# Nanobody Side Chains at the Surface of a Photobacterium Integrase

The target was a site-specific integrase from Photobacterium, possibly a single domain of it.

Target sequence: MKSLTEKQIKTLMHSYTAKGGSQHRKKRYQGLLNMINEIFNEEKISDLDKIGKNQIIGYWRRHRAESEKTLNEKWSVLNVLFAKLNKPEPPRPNYRMTKYLVRKEKKRVAKQLK

Starting nanobody, numbered sequentially along the chain: QVQLQESGGGLVQAGGSLRLSCAASGSTSGILAVGWYRQAPGKLRELVAAIDENDNTYYADSVKGRFTISRDNAKNTVYLQMNSLKAEDTAVYYCNAVVKRNGRLHDYWGQGTQVTVSS

All structures and outcomes described here were computed, and none was measured by experiment.

## CDR2 and its neighbours

The first trial made the edit Y58I in CDR2, where tyrosine had rested against target Val102. Carrying it, the modelled complex appeared less stable than the template, the best design so far. No reliable pose emerged, leaving the cause uncertain.

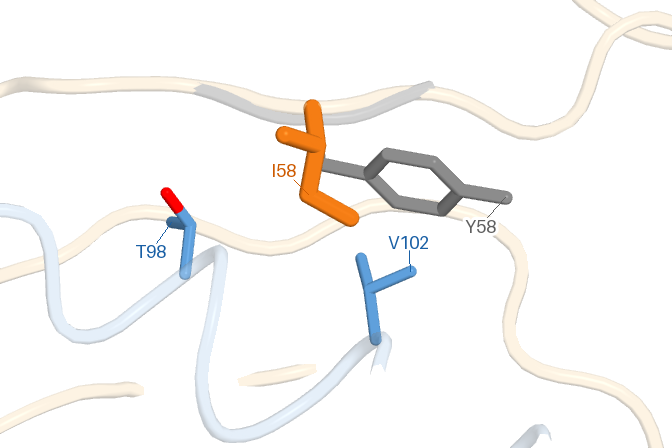
Y58I overlaid on the earlier pose near Thr98 and Val102, with the old side chain gray, the new one orange and target residues blue. Dashes in these pictures mark polar contacts in a single prediction; the text goes by what most predictions agree on, which may be fewer bonds.

A50S, D52Y and D55E followed. Asp52 had lain against target Met97 and Thr98, hydrogen-bonding to their backbone; Ala50 grazed the target, and Asp55 had no lasting contact. Predicted binding was severely impaired. The variant could not be placed confidently, though losing the backbone bonds was a plausible cause.

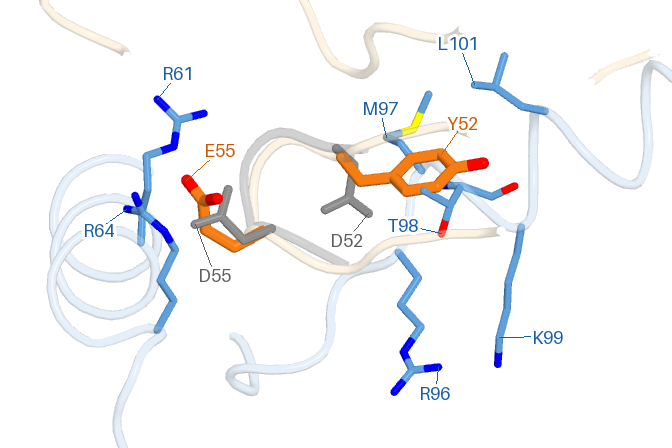
D52Y and D55E overlaid on the earlier pose near target Arg61, Met97 and Thr98.

Next came L32Y, A50G and I51E. Leu32 in CDR1 had leaned on target Met97, while the other positions skimmed Thr98. The model indicated a probable impairment. Without a dependable pose, no individual edit could be blamed.

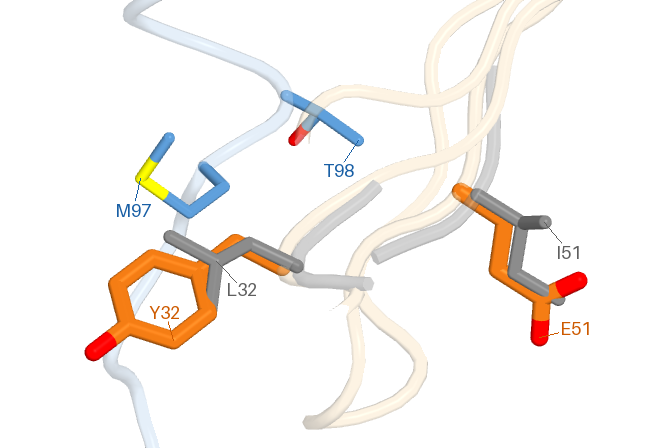
L32Y and I51E overlaid on the earlier pose beside target Met97 and Thr98.

D52N, N54Y and D107Q replaced the backbone-binding aspartate, an asparagine grazing target Ile57 and Tyr95, and the salt-bridge partner of target Lys104. The modelled complex appeared far less stable and had no well-defined pose. Removing the carboxylates may have weakened polar anchoring.

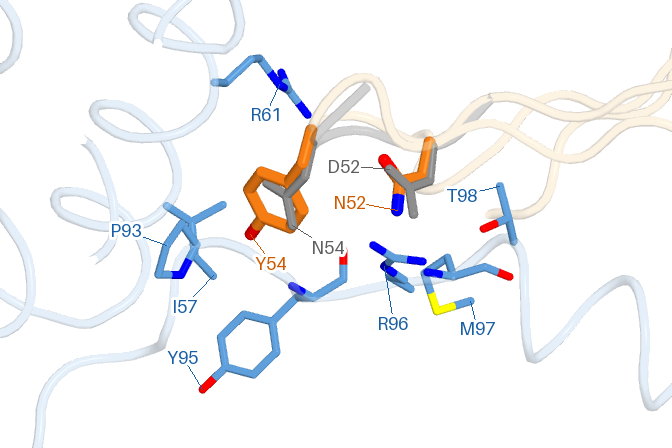
D52N and N54Y overlaid on the earlier pose near target Tyr95, Met97 and Thr98.

## The edges of the CDR loops

G30N, E53D and K100L changed one residue in each CDR, none previously in steady contact. Predicted binding improved greatly, and this variant became the template. Asp53 formed salt bridges with target Arg61 and Arg64 and lay against Tyr95, hydrogen-bonding to it. Leu100 packed against target Asn54 and Ile57, whose hydrogen-bonding partners now included the binder's Gly103 backbone in the case of Asn54. Asn30 only brushed Arg61. A shorter acid and a nonpolar replacement for lysine plausibly suited this basic surface, although their contributions were not separated.

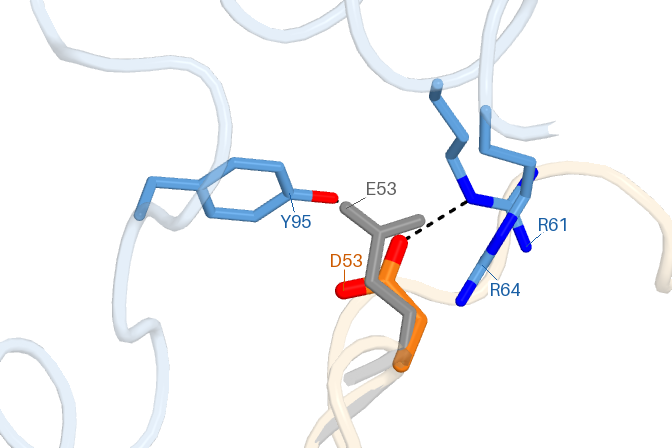
E53D beside target Arg61, Arg64 and Tyr95, with the old binder overlaid on the new pose.

N56Q, Y58R and D107I altered the residues meeting target Arg96, Val102 and Lys104, respectively. A large impairment was predicted, with no trustworthy pose. Adding a positive charge while removing a salt bridge may have been costly against so basic a target.

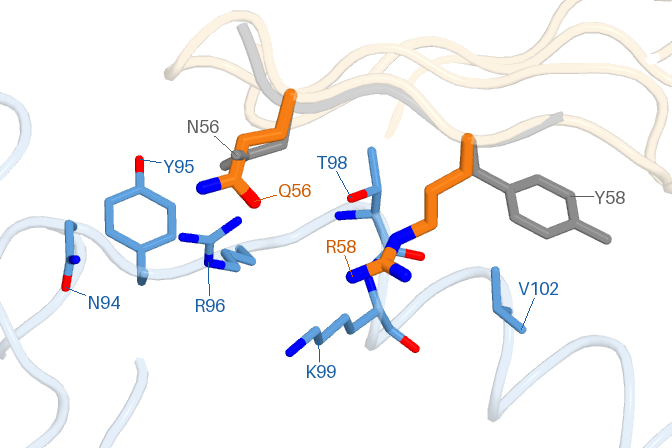
N56Q and Y58R overlaid on the earlier pose near target Arg96, Lys99 and Val102.

Y58I was then tried on the current template, where tyrosine still lay on target Val102. The modelled complex appeared about as stable as before, and the template was kept. Isoleucine packed against Thr98 and Val102. Given the first trial, the ring was perhaps dispensable only once other contacts supported the pose.

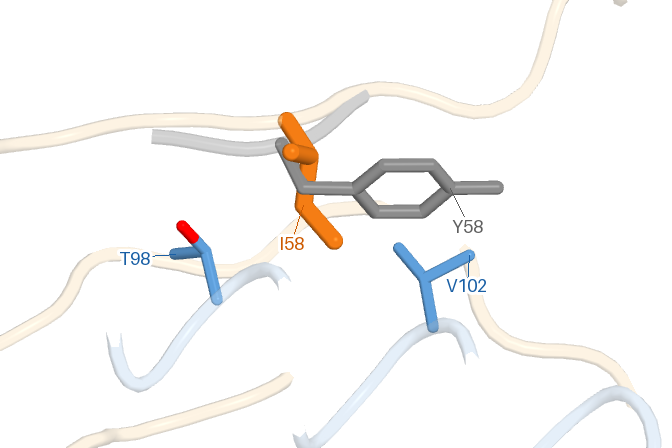
Y58I beside target Thr98 and Val102.

I31F, N56W and R104F introduced aromatic rings. The Ile31 backbone had bonded to target Arg61, Asn56 had bonded to Arg96, and the binder's Arg104 had grazed target Asn54. Predicted binding was impaired. Trp56 still lay against Arg96, but the hydrogen bonds from positions 31 and 56 disappeared. The phenylalanines made only glancing contact, apparently too little to compensate.

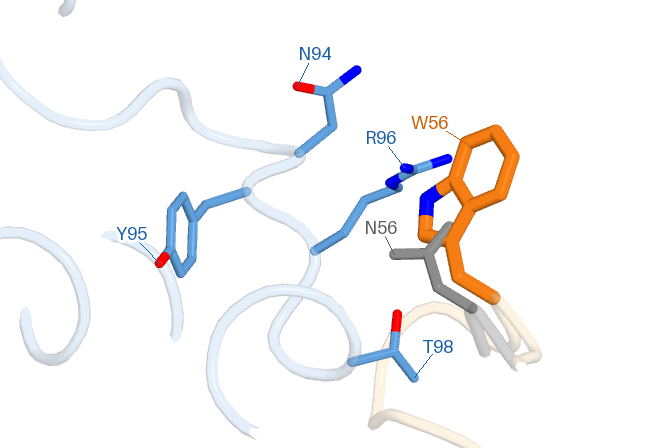
N56W near target Asn94, Tyr95, Arg96 and Thr98.

L105Q replaced a CDR3 leucine resting on target Tyr100. It was a probable improvement in the model and became the template. Gln105 hydrogen-bonded to target Asn54, while the binder's Val98 lost its packing on Leu101. Pairing the amide with a polar partner seemingly outweighed the lost nonpolar contact.

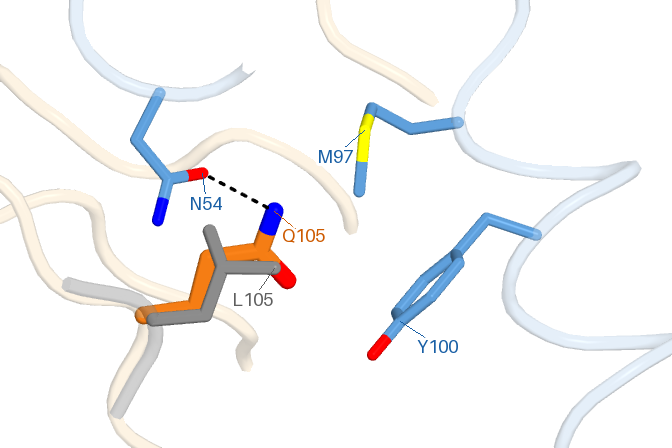
L105Q among target Asn54, Met97 and Tyr100.

## Around the target's Tyr95 to Val102 segment

D52M changed only the aspartate bonded to the backbone of target Met97 and Thr98. The modelled complex appeared far less stable and lacked a credible pose. Methionine cannot reproduce a carboxylate's hydrogen bonds, and the result suggested that losing Asp52 had also mattered in the earlier combinations.

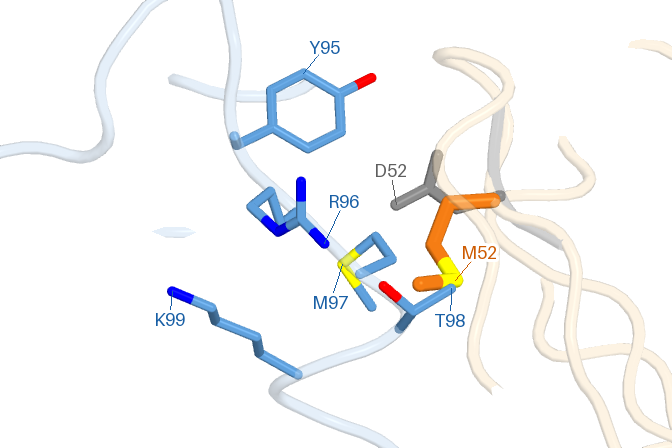
D52M overlaid on the earlier pose near target Arg96, Met97 and Thr98.

N30G restored the original glycine where asparagine had brushed target Arg61. Predicted binding was essentially unchanged, and Asn30 stayed. Glycine made similarly faint contact, implying that the earlier gain came mainly from E53D, K100L or both.

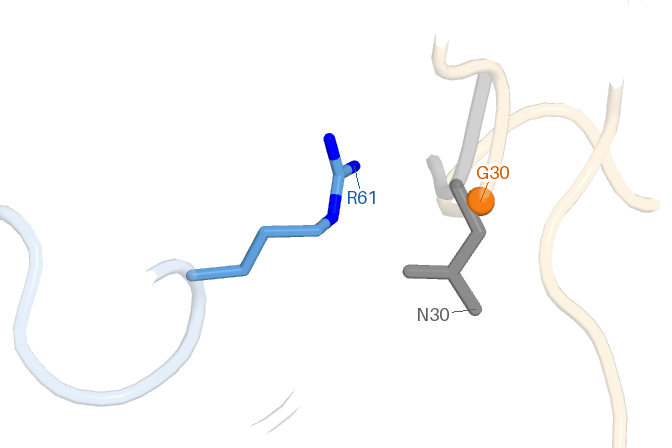
N30G beside target Arg61.

Y58E put an acid in place of the ring lying on target Thr98 and Val102. The prediction was a probable wash, so tyrosine remained. Glu58 kept that packing and added salt bridges with Arg96 and Lys99, while the binder's Ala33 lost contact with Leu101. The exposed charge pairs may have barely repaid the cost of displacing water.

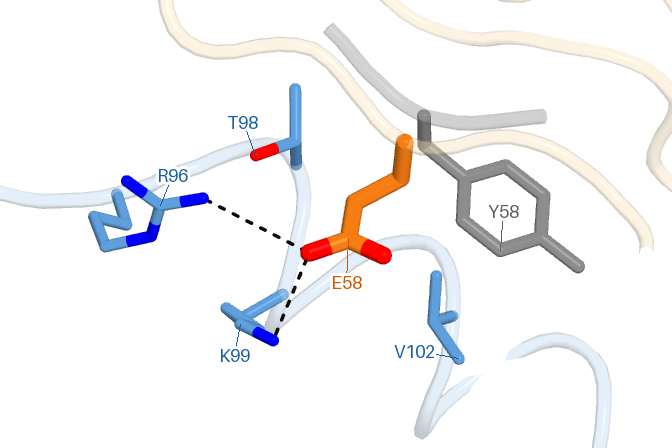
Y58E among target Arg96, Thr98, Lys99 and Val102.

## Around target Asn54, Arg61 and Arg64

N56E, G103S and Q105S were combined. Asn56 had bonded to target Arg96, the Gly103 backbone to Asn54 and Gln55, and Gln105 to Asn54. The modelled complex appeared much less stable. Glu56 formed a salt bridge with Arg96, Ser103 bonded to Glu43, Asn54 and Gln55, and Ser105 bonded to Tyr100. However, the binder's Asp53 and Asn54 lost their hold on target Tyr95, which may have outweighed these additions.

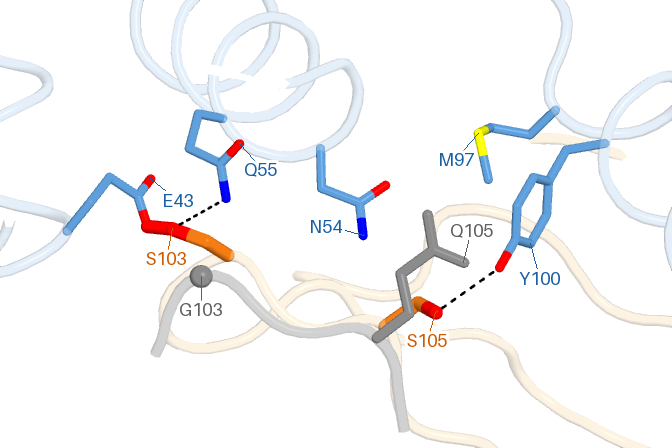
G103S and Q105S near target Glu43, Asn54, Gln55 and Tyr100.

N54D changed the binder's asparagine that hydrogen-bonded to target Arg64 and the Tyr95 backbone. Predicted binding was badly impaired. Asp54 formed salt bridges with Arg61 and Arg64, but its backbone bond to Tyr95 was gone, as were Asp53's contacts with that residue. Aspartate lacks the amide's hydrogen-bond donor and may also have competed with its acidic neighbour.

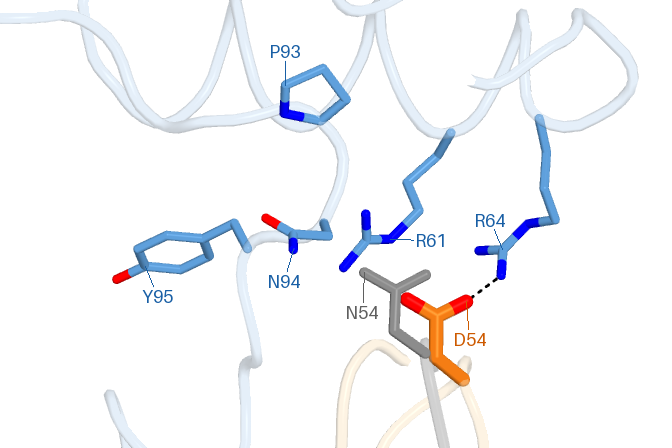
N54D near target Arg61, Arg64 and Tyr95.

D53E, Y58E and G103Y altered the aspartate engaging target Arg61, Arg64 and Tyr95, the ring on Thr98 and Val102, and the glycine at Asn54 and Gln55. A large impairment was predicted. Glu53 paired with Arg92 instead, and Tyr103 met a different patch around Arg28 and Asn72, while Glu58 stayed near Val102. Since Y58E alone had been neutral, the other edits were the likelier causes.

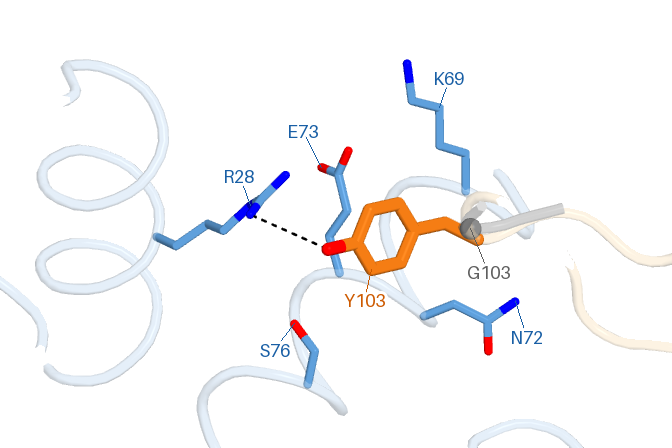
G103Y near target Arg28, Lys69, Asn72 and Glu73, with the old binder overlaid on the new pose.

## CDR1 and CDR3 against the target helices

L32F enlarged the leucine lying against target Arg61 and Met97. The modelled complex appeared far less stable. Phenylalanine retained those contacts and reached Ile57, but the binder's Gly103 lost its bond to Gln55. The ring may have crowded the neighbouring loop, although the contacts explained little of so large a decline.

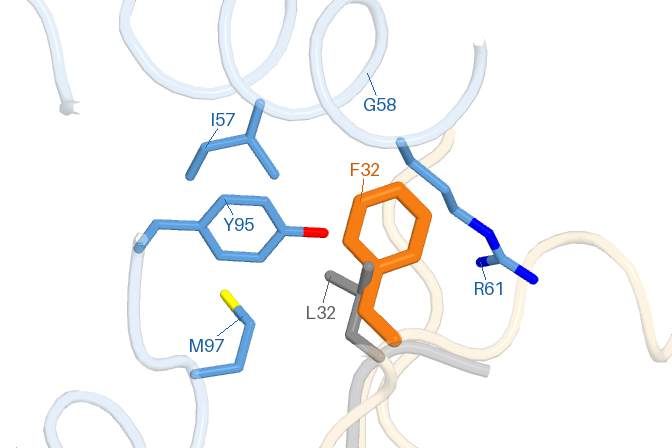
L32F among target Ile57, Arg61 and Met97.

L100I changed the branching of the binder's leucine packed on target Asn54 and Ile57. Predicted binding was impaired. Isoleucine kept Asn54 but lost Ile57, and Gly103 again released Gln55. Branching nearer the backbone probably fitted this patch less well.

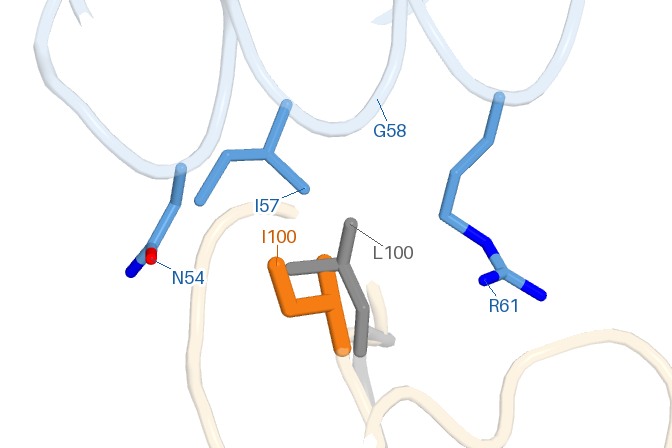
L100I near target Asn54, Ile57, Gly58 and Arg61.

I31R replaced an isoleucine that only skimmed target Arg61. The model pointed to a substantial impairment. Arg31 found no steady partner, the pose shifted, and the binder's Ser29 and Leu32 lost their contacts with Arg61. Repulsion between like charges was a plausible explanation.

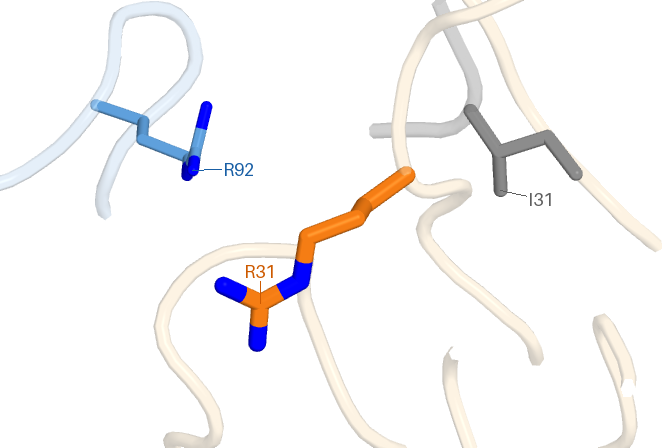
I31R near target Arg92, with the old binder overlaid on the new pose.

L32M, T57S and G103Y changed the leucine on target Arg61 and Met97, a threonine grazing Arg96 and Thr98, and the glycine bonded to Asn54 and Gln55. The modelled complex appeared much less stable. Met32 kept leucine's contacts, while Tyr103 lay on Glu43 and retained only the Gln55 bond. The binder's Ser29 and Asp52 also lost bonds to Arg61 and Thr98, suggesting a disturbed fit that no single edit could be shown to cause.

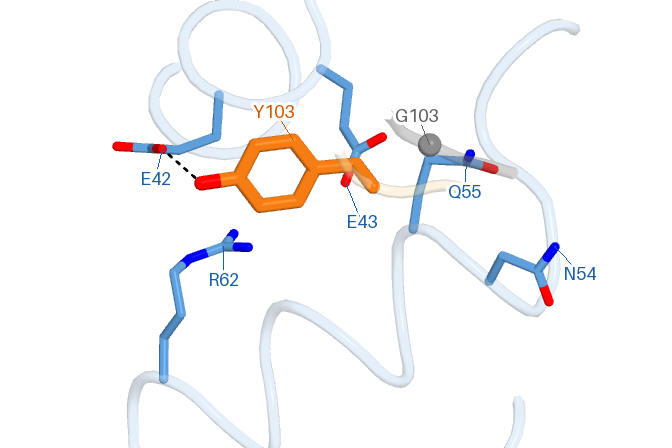
G103Y near target Glu43, Asn54 and Gln55.

## What the target favors in a binder

The best design carried G30N, E53D, K100L and L105Q. Its interface was modelled with confidence, and its predicted binding was far better than that of the starting nanobody.

Final sequence: QVQLQESGGGLVQAGGSLRLSCAASGSTSNILAVGWYRQAPGKLRELVAAIDDNDNTYYADSVKGRFTISRDNAKNTVYLQMNSLKAEDTAVYYCNAVVLRNGRQHDYWGQGTQVTVSS

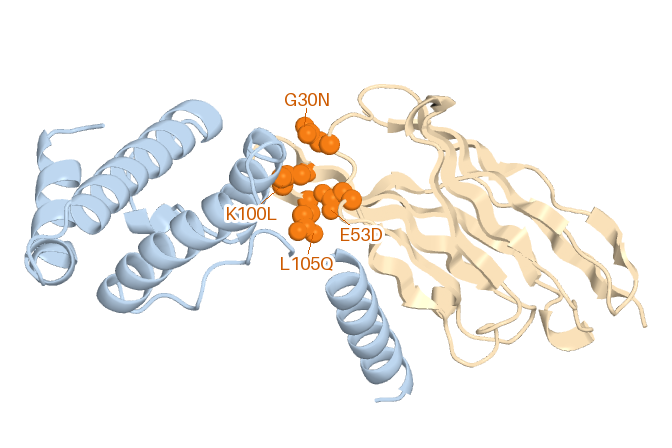
The final complex, with the target pale blue, the binder pale orange and side chains that differ from the start as orange spheres.

In CDR2, the predictions favored short polar side chains: Asp52 at the backbone of target Met97 and Thr98, Asp53 at Arg61, Arg64 and Tyr95, and a neutral Asn54 at Arg64 and Tyr95. Leucine was preferred at binder position 32, against Arg61 and Met97, and at position 100, against Ile57. Gln105 and the Gly103 backbone supplied hydrogen bonds to target Asn54.

Asn56 and Asp107, partners of target Arg96 and Lys104, were changed only in combinations, as was Gly103, so the case for keeping them was less direct. Framework residues Tyr37, Leu44, Arg45 and Leu47 met the target helix from Leu101 to Gln112 but went untested. Positions 30 and 58 tolerated some change in the improved templates.

The predictions disfavored replacing Asp52, an aromatic ring at position 32, β-branching at 100 and a positive charge at 31. Extra salt bridges were no dependable gain even on this basic target, and variants that gave up the contacts with Tyr95 consistently fared far worse in the model.